# Antibody variants against a PemK/MazF family toxin

The antibody Fv described here covers a surface of strands and loops, edged by a helical patch, on a bacterial PemK/MazF family toxin from a type II toxin-antitoxin system. Every structure and every verdict on binding below comes from computation rather than experiment.

Target sequence: MTNYKRGDIVIVSFVFSDESGVKQRPAVIISTDAYHRQRQEVIIQAVTSRTDRILTGDYLIRDWKQAKLVSPSVATGIIRTVKRDMIIRKLGTLSNYDLNEIEHKLISIIGLKRSVAK

Starting Fv: VH: EVQLVQSGAEVKKPGASVKVSCKASGYTSNIRYLHWVRQAPGQGLEWIGGILIKRNKAVYRRKFQGRVTMTADTSTSTVYMELSSLRSEDTAVYYCARQSPYLALDVWGQGTLVTVSS VL: DVQVTQSPSSLSASVGDRVTITCRSSQSIMSYDPVYSLSWYLHKPGKAPQLLIYEISNRASGVPDRFSGSGSGTDFTLTISSLQPEDFATYYCMQARDSRVTFGQGTKVEIK

Computed backbone of the complex, before any changes:
């Protein structure tokens, strides 16, 4: 069984109830190893090659070639929990720079803030 | 090693239906997605549809929507394709093929000749 | 649906020739899918198709070194560096996007 880690770019099968059926899309794994050890799920952000409209929470991946993406790509602010068995394969891994930038966007999207007094 | 073995040749009259089976043998846990492709005499390869086996969820080429049904029986490692309202132009060799993690068709069945004649 | 177009539809060649086949995908597929799933197949009458190249340039297991794939964007190429007697066949490119598959119309390679 392949172990996926935070920052991996994976290809995921998404199943829809309408006539769209099944779509295969890239995504970034954002969940931690600790999360994965206790669950059959991973938490992902959808990735798109549509770069002409950057919405709140979206991040234009700088090092997309290093990540083995075929074109400029956006890690969207669309977060999903999916079963690990819906991952087809690992495509690549984000650079540390891009992963860090995505983390900053996630903090903003979810409205997280540091605990005070610590 | 995975092998795909299809049911035998069929002769049908226009307006009838045909149901072709594709049985997987070998290490079948690696079969996630299976496609059906046909070739009519003198024609190229034509995709009919595919099925995500674990979810029993099919996607069909729009040309065949309404005439084709694909189902999976995981207990027997068998996938079925049923094509209804047959016409003479449906005469073809029908193949099942496994989709690899790289989205290519790497294992093919031997083919099933379906002849539709009045 | 996404379409792919092969060129040429047929060609005549001799053993030892270098053969080049092109596959062009519709430009609309570039807008939304940063992952290409382009593969090449060999098909002879009476036999099942055989995978040659997956993910643009990777040879499938057991495929001789004379077969190579290349390309980017919308333009892709299969090259046979030195044609052998067993290579006379019809060749197809294939794209898979959103679990939908599209084959090129095929290129028949015939003996000269």
């Amino acid at each position: 069984m392949t172990n996926y880690k935070r920052g991996d770019i994976v290809i995921v099968s998404f199943v829809f109830s309408d006539e769209s059926g099944v779509k295969q899309r890239p995504a970034v794994i954002i969940s931690t190893d600790a999360y994965h050890r206790q669950r059959q799920e991973v938490i992902i952000q959808a990735v798109t090659s549509r770069t002409d409209r950057i919405l709140t929470g979206d991040y234009l991946i700088r090092d997309w070639k290093q990540a083995k993406l075929v074109s400029p790509s956006v890690a969207t602010g669309i977060i999903r929990t999916v079963k690990r068995d819906m991952i087809i394969r690992k495509l690549g891994t984000l650079s540390n720079y891009d992963l860090n930038e995505i983390e900053h966007k996630l903090i903003s999207i979810i409205g997280l803030k540091r605990s005070v007094a610590k | 090693e995975v092998q795909l073995v299809q049911s035998g040749a069929e002769v049908k009259k226009p307006g009838a239906s045909v149901k072709v089976s594709c049985k997987a043998s070998g290490y079948t846990s690696n079969i996630r997605y299976l496609h059906w492709v046909r070739q009519a005499p003198g024609q190229g390869l034509e995709w009919i549809g595919g099925i995500l086996i674990k979810r029993n969820k099919a996607v069909y080429r729009r040309k065949f929507q309404g005439r084709v049904t694909m189902t999976a029986d995981t207990s027997t490692s068998t996938v079925y394709m049923e094509l209804s309202s047959l016409r003479s132009e449906d005469t073809a060799v029908y193949y099942c093929a496994r989709q690899s993690p790289y989205l290519a068709l790497d294992v093919w069945g031997q083919g099933t000749l379906v002849t539709v004649s009045s | 649906d996404v379409q792919v177009t092969q060129s040429p539809s047929s060609l005549s060649a001799s053993v030892g020739d270098r053969v080049t086949i092109t596959c062009r995908s519709s430009q609309s597929i570039m807008s939304y899918d940063p992952v290409y799933s382009l593969s090449w197949y060999l098909h002879k009458p009476g036999k099942a198709p055989q995978l040659l190249i997956y993910e643009i340039s990777n040879r499938a297991s057991g495929v001789p070194d004379r077969f190579s794939g290349s390309g980017s964007g919308t333009d892709f190429t299969l090259t046979i560096s030195s044609l052998q007697p067993e290579d006379f066949a019809t060749y197809y490119c294939m794209q898979a996007r959103d679990s939908r598959v599209t084959f090129g119309q095929g290129t028949k390679v015939e003996i000269k």

Binder residues carry HC (heavy chain) or LC (light chain), and unprefixed residues belong to the target. Numbering is sequential along each chain and follows no antibody scheme.

In the starting model, the heavy chain reaches V22, Q24, D85, M86 and R89, while the first light-chain CDR loop lies across P26, S49 and V70. Each design is built on and compared with the current lead, which is initially the starting Fv.

## Heavy-chain contacts around V22

HC Y33E/K54H is strongly disfavored by the calculation. In the current lead, HC Y33 rests against V22 and HC K54 forms a salt bridge with D85. Glutamate would put charge beside a nonpolar side chain, and a mostly neutral histidine is a poor replacement for lysine's charge. Both explanations are inferences, since the variant cannot be placed reliably on the target.

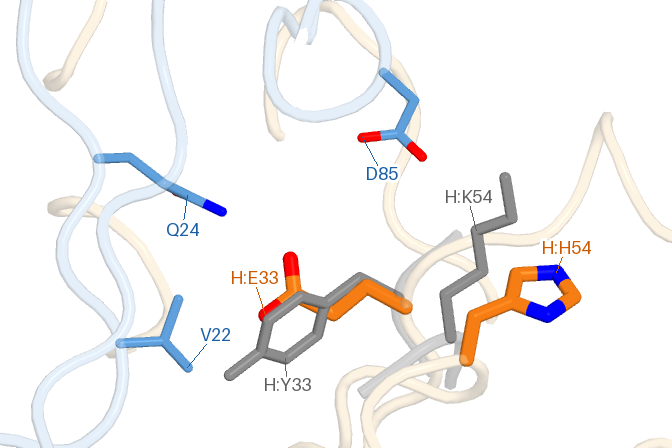
HC Y33E/K54H is overlaid on the earlier pose near V22, Q24 and D85, with old side chains gray, new ones orange and target residues blue. Throughout, dashed lines are the polar contacts of just the one model drawn; the discussion ignores those that don't recur across predictions.

HC Y33E/V59D comes out far behind in the prediction. HC V59 normally covers G21 and V22, so this design brings two acidic groups toward the same valine. No dependable binding geometry emerges, but the cost of stripping water from those charges is a plausible cause.

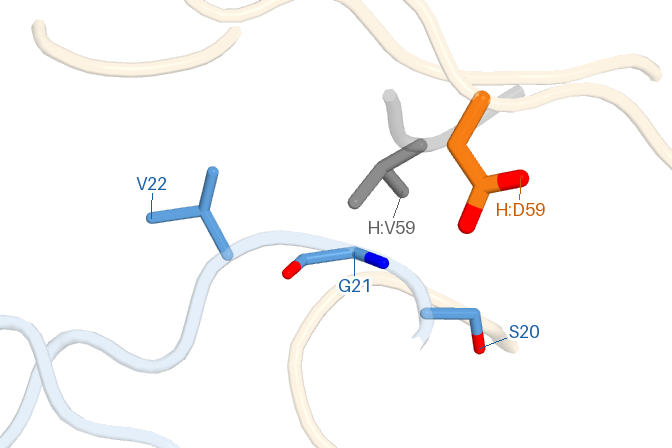
HC V59D is shown beside S20, G21 and V22.

HC Y33R/LC S99I gives a large predicted loss. Both original residues touch V22, and LC S99 also hydrogen-bonds to Q24. Arginine replaces an aromatic ring with a flexible charged group, while isoleucine adds bulk and removes a hydroxyl. The modelled complex is too uncertain to show which matters more.

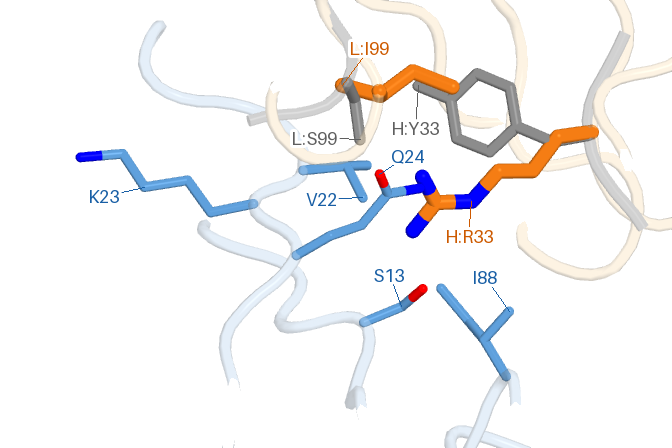
HC Y33R/LC S99I is superimposed on the earlier pose among S13, V22, K23, Q24 and I88.

## Contacts at Q24, I11 and V70

LC Y36N/S99A is predicted to bind much worse. LC Y36 lies against V70 in the current lead, and asparagine offers that valine far less nonpolar surface. Alanine, meanwhile, lacks the hydroxyl that LC S99 presents to Q24. Without a trustworthy pose, neither mutation can be singled out.

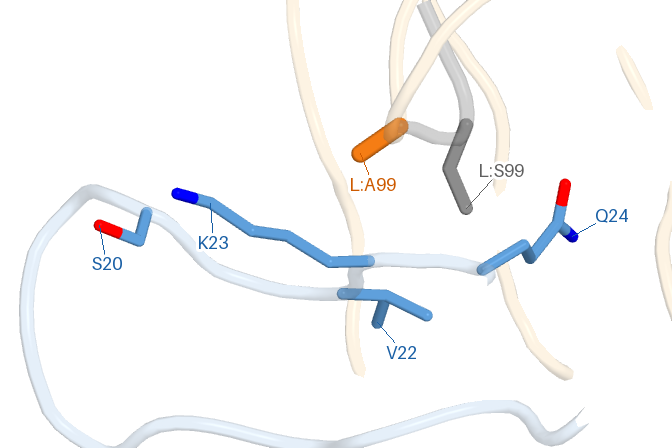
LC S99A is laid onto the earlier pose next to S20, V22, K23 and Q24.

HC Q99S with LC M30T/V35L underperforms badly in silico. HC Q99 hydrogen-bonds to Q24 and LC V35 touches I11, whereas LC M30 has no consistent partner. Serine may be too short to reach Q24, and leucine may fit differently against I11, although the variant's position on the toxin is unresolved.

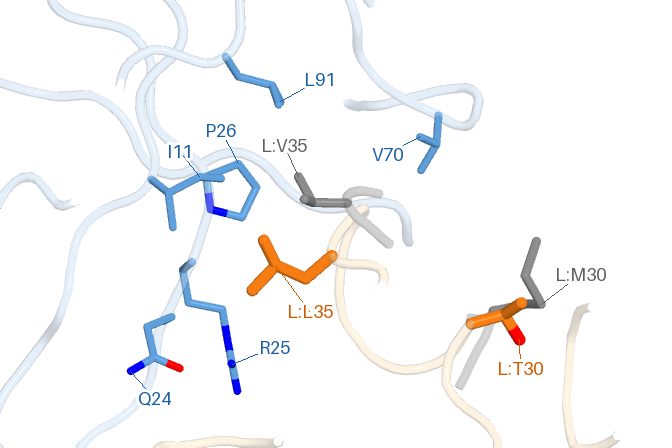
LC M30T/V35L appears with I11, Q24, P26, V70 and L91.

For HC R32L/LC V35S, the calculation returns a large loss. Leucine cannot reproduce the hydrogen bond from the HC R32 side chain to the D85 backbone, and serine is a small, polar substitute for LC V35 against I11. Either could contribute, and there is no reliable structure to separate them.

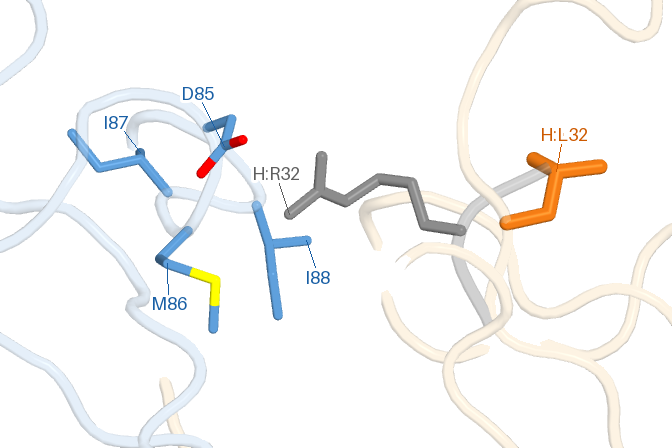
HC R32L is placed on the earlier pose beside D85, M86, I87 and I88.

LC Y36W/S99R is heavily disfavored in the prediction. Both mutations enlarge residues already in contact, LC Y36 with V70 and LC S99 with V22 and Q24. Crowding is a reasonable guess, though the model does not settle on a binding mode.

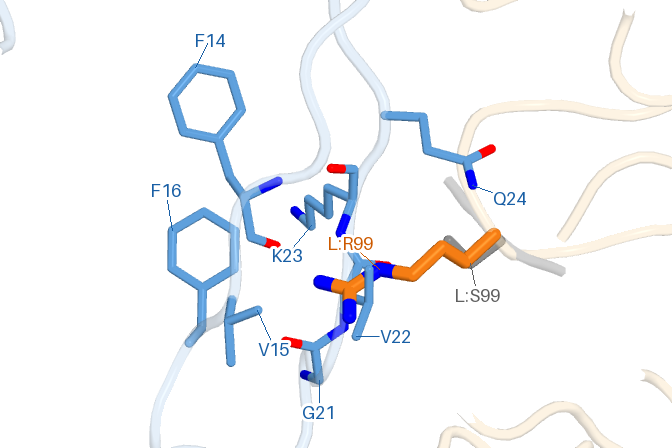
LC S99R is overlaid on the earlier pose near F14 to F16 and G21 to Q24.

HC Q99T/LC D98E falls far behind in silico. Threonine shortens the heavy-chain side chain that bonds to Q24. LC D98 leans on K23 and pairs with R25, and glutamate preserves its charge while extending its reach. Side-chain length may therefore matter here, but the new contacts cannot be read with confidence. The starting Fv remains the current lead.

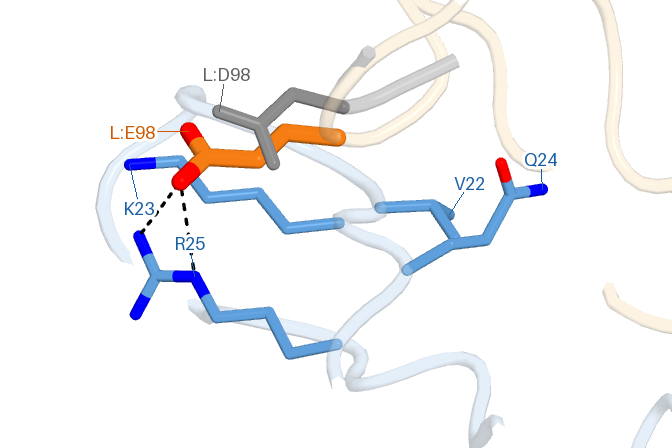
LC D98E is shown with V22, K23, Q24 and R25.

## The D85–M86 patch and the S49 loop

HC Y33F/K57E with LC D33T leaves predicted binding about unchanged. HC F33 keeps the contact with V22, suggesting that an aromatic ring can do that job without a hydroxyl. HC E57 still touches V15 but gives up lysine's contacts with G21 and V22 and its hydrogen bond to the F16 backbone. Where LC D33 only grazes S49 and V70, LC T33 hydrogen-bonds to R25 and, through its backbone, to S49. Gains and losses may cancel, and none of these mutations is carried forward.

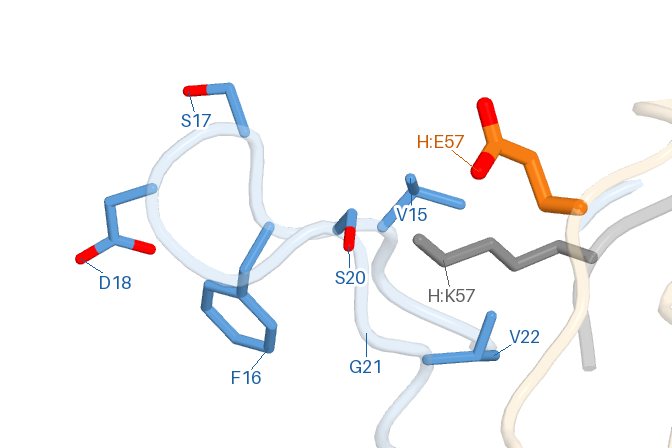
HC K57E is shown among V15, F16, S17, G21 and V22.

HC R55M/LC S99A is predicted to bind better and becomes the current lead. HC M55 gives up arginine's salt bridge with D85 but stays against M86, a suitable nonpolar neighbor for methionine. LC A99 still touches V22 and now bonds to Q24 through its backbone, so the serine hydroxyl appears dispensable.

Elsewhere, LC D33 gains a hydrogen bond to T48, and the backbones of LC V35 and Q24 pair up. The benefit cannot be assigned to either mutation alone. Because alanine is tolerated here, however, LC Y36N looks the likelier cause of the earlier loss with LC Y36N/S99A.

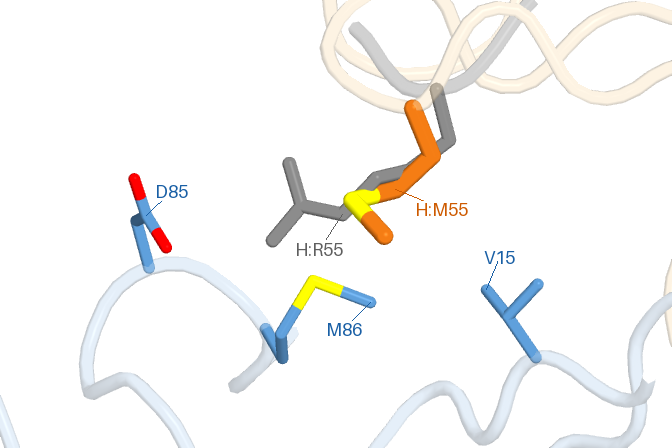
HC R55M appears beside V15, D85 and M86.

HC R32A/LC D33L brings a large predicted loss. In the current lead, HC R32 only brushes D85, I87 and I88, while LC D33 hydrogen-bonds to T48 and the S49 backbone. Neither replacement holds a consistent contact. The binder shifts, and LC V35 loses its hold on Q24. Releasing the S49 loop could explain the movement, though the heavy-chain alanine may contribute.

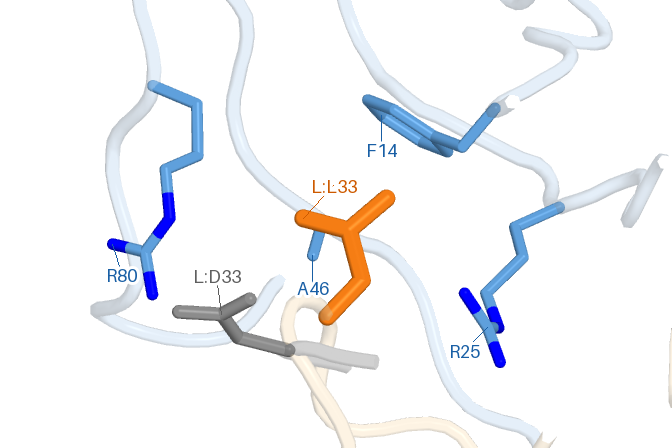
LC D33L is shown near F14, R25, A46 and R80, with the old binder laid onto the new pose.

HC V59F/LC D33I comes out ahead in the prediction, and both mutations are kept. HC F59 sits against V22, without valine's contact to G21. LC I33 gives up the hydrogen bond to T48, lies along R25 and bonds to S49 through its own backbone.

The neighbors adjust as well. The backbones of LC M30 and LC Y32 gain bonds to S49 and T48, respectively, and HC Y33 meets Q24, while LC V35 withdraws from Q24 and R25. The added backbone bonds may compensate for the missing aspartate. Leucine and isoleucine at LC position 33 come with different heavy-chain mutations, so their opposite outcomes cannot be put down to shape alone.

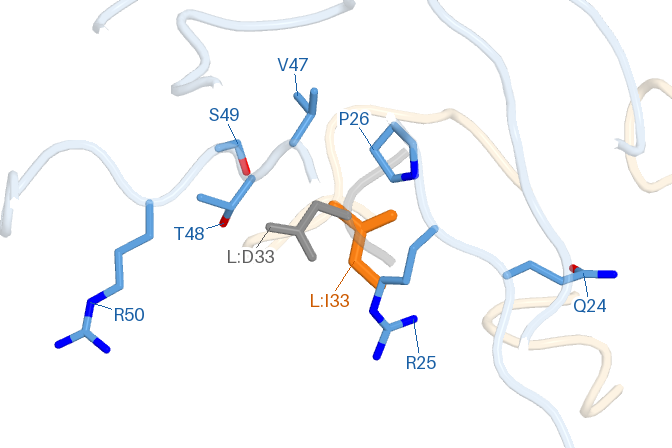
LC D33I is shown with Q24 to P26 and V47 to R50.

HC Y33F/K54R underperforms the current lead in silico. HC Y33 now hydrogen-bonds to S13 and touches S13, V22 and Q24. Phenylalanine stays against S13 and V22 but loses the bond and the Q24 contact. HC R54 retains the salt bridge with D85 without lysine's close packing, and LC Y32 loses backbone bonds to the S49 loop despite new contacts elsewhere. The tyrosine hydroxyl may be useful once it can reach S13, although this design does not isolate it.

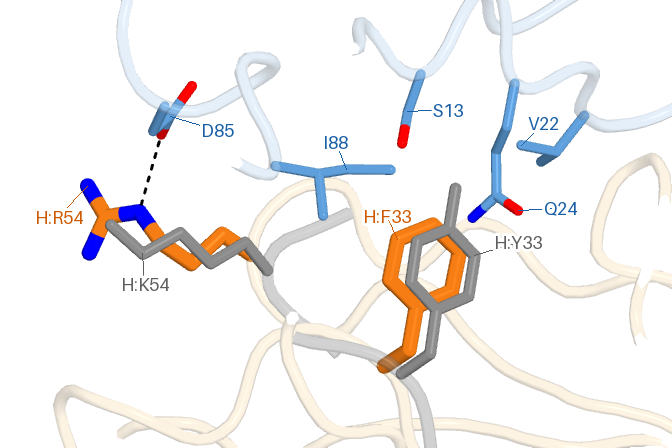
HC Y33F/K54R appears with S13, V22, Q24, D85 and I88.

HC R32L with LC M30L/I33S is favored by the calculation and takes over as the current lead. HC L32 gives up arginine's hydrogen bonds to the D85 and I87 backbones and only skims the target. Nearby, HC L52 gains contact with M86 and HC L103 with I88, which may repay that loss through nonpolar packing.

LC L30 keeps methionine's contact with V70 and its backbone bond to S49. LC S33 leaves R25 but also keeps its backbone bond to S49, while LC Y32 loses a backbone-to-backbone bond there. Since HC R32L is tolerated in this setting, suspicion for the earlier HC R32L/LC V35S loss falls more on the serine facing I11.

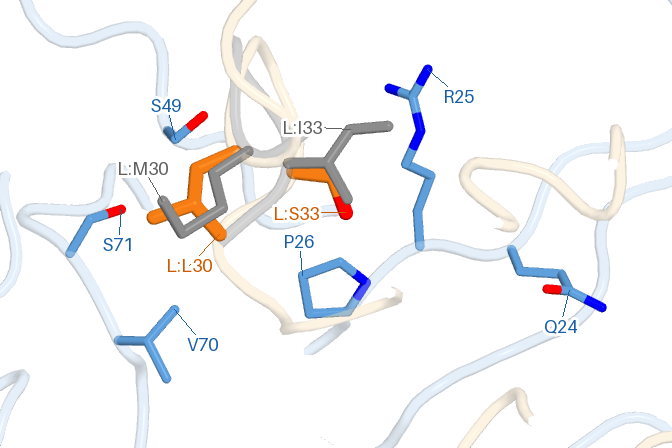
LC M30L/I33S is shown near R25, P26, S49, V70 and S71.

## Contacts at R50, R89 and S13

HC P101L with LC Y32I/S33T is predicted to bind far worse. HC L101 preserves proline's packing and backbone bond with R89, so those contacts do not explain the result. LC I32 keeps a backbone bond to S49 but loses tyrosine's backbone bond to T48 and its contact with R50. LC T33 makes only glancing contact with R25 and S49, and LC L30 and LC P34 also loosen from that loop. A flat aromatic ring suits an arginine neighbor, so removing it may unsettle this whole stretch.

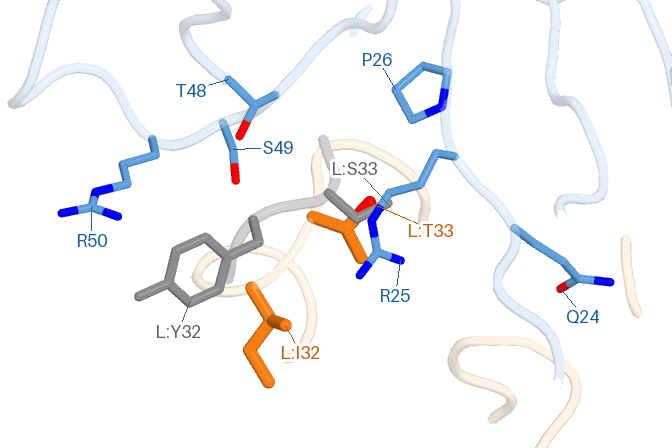
LC Y32I/S33T appears with Q24 to P26 and T48 to R50.

HC Y33S/LC Y32T trails the current lead by a wide margin in the prediction. HC S33 keeps none of tyrosine's contacts with S13, V22 and Q24. LC T32 merely brushes S49, leaving T48 and R50 behind. Hydrogen bonds from HC Q99 to Q24 and from LC L30 to S49 disappear too. Small side chains seem unable to fill the space of these rings, though each mutation's share is unknown.

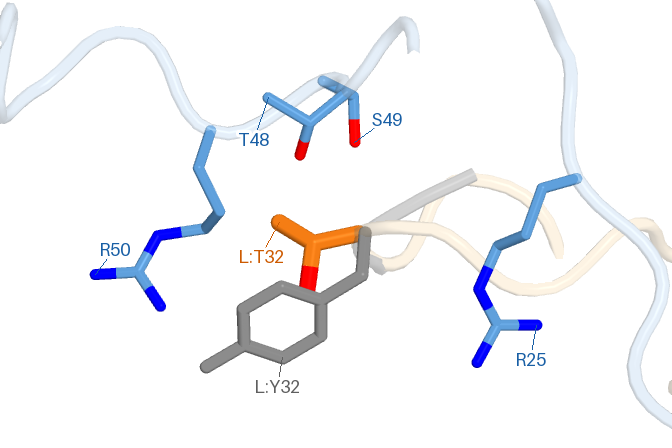
LC Y32T is shown beside R25, T48, S49 and R50.

## The interface as a whole

The best design of the series carries HC R32L/R55M/V59F and LC M30L/D33S/S99A relative to the start. It is predicted to bind far better than the starting Fv, and its interface is modelled with confidence.

Final Fv: VH: EVQLVQSGAEVKKPGASVKVSCKASGYTSNILYLHWVRQAPGQGLEWIGGILIKMNKAFYRRKFQGRVTMTADTSTSTVYMELSSLRSEDTAVYYCARQSPYLALDVWGQGTLVTVSS VL: DVQVTQSPSSLSASVGDRVTITCRSSQSILSYSPVYSLSWYLHKPGKAPQLLIYEISNRASGVPDRFSGSGSGTDFTLTISSLQPEDFATYYCMQARDARVTFGQGTKVEIK

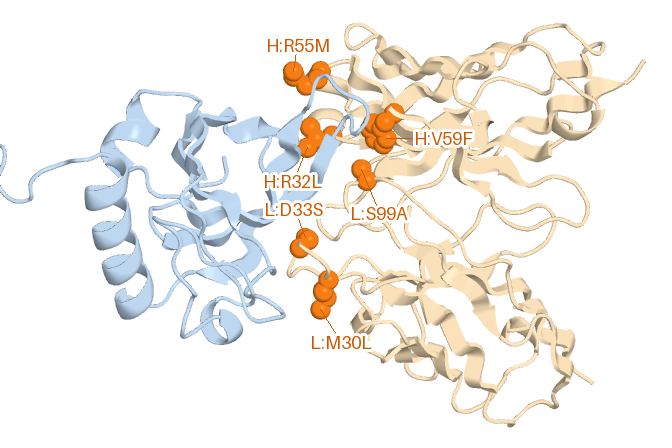
The whole final complex shows the target in pale blue and the binder in pale orange, with side chains that differ from the start as orange spheres.

Around V22, the predictions favor aromatic and nonpolar cover from HC Y33, HC L52 and HC F59, with the tyrosine also bonding to S13. Next to it, the favored arrangement has HC Q99 reaching Q24, a small residue at LC position 99, and LC D98 pairing with R25. Toward the helical patch, HC K54 complements D85, while nonpolar HC M55 and HC L103 meet M86 and I88. HC P101, HC Y102 and acidic LC E55 surround R89.

Along the S49 loop, the calculation favors backbone hydrogen bonds from LC positions 30, 32 and 33, with LC Y32 against R50. LC position 33 accepts quite different side chains depending on context. LC V35 and LC Y36 supply nonpolar surface to I11 and V70.

The changes to avoid are those that accompany large predicted losses: charged or small residues at HC position 33, shorter ones at HC position 99, bulky ones at LC position 99, and replacements of LC Y32, LC V35 or LC Y36. Every design combines mutations, so these preferences are inferences from the series as a whole.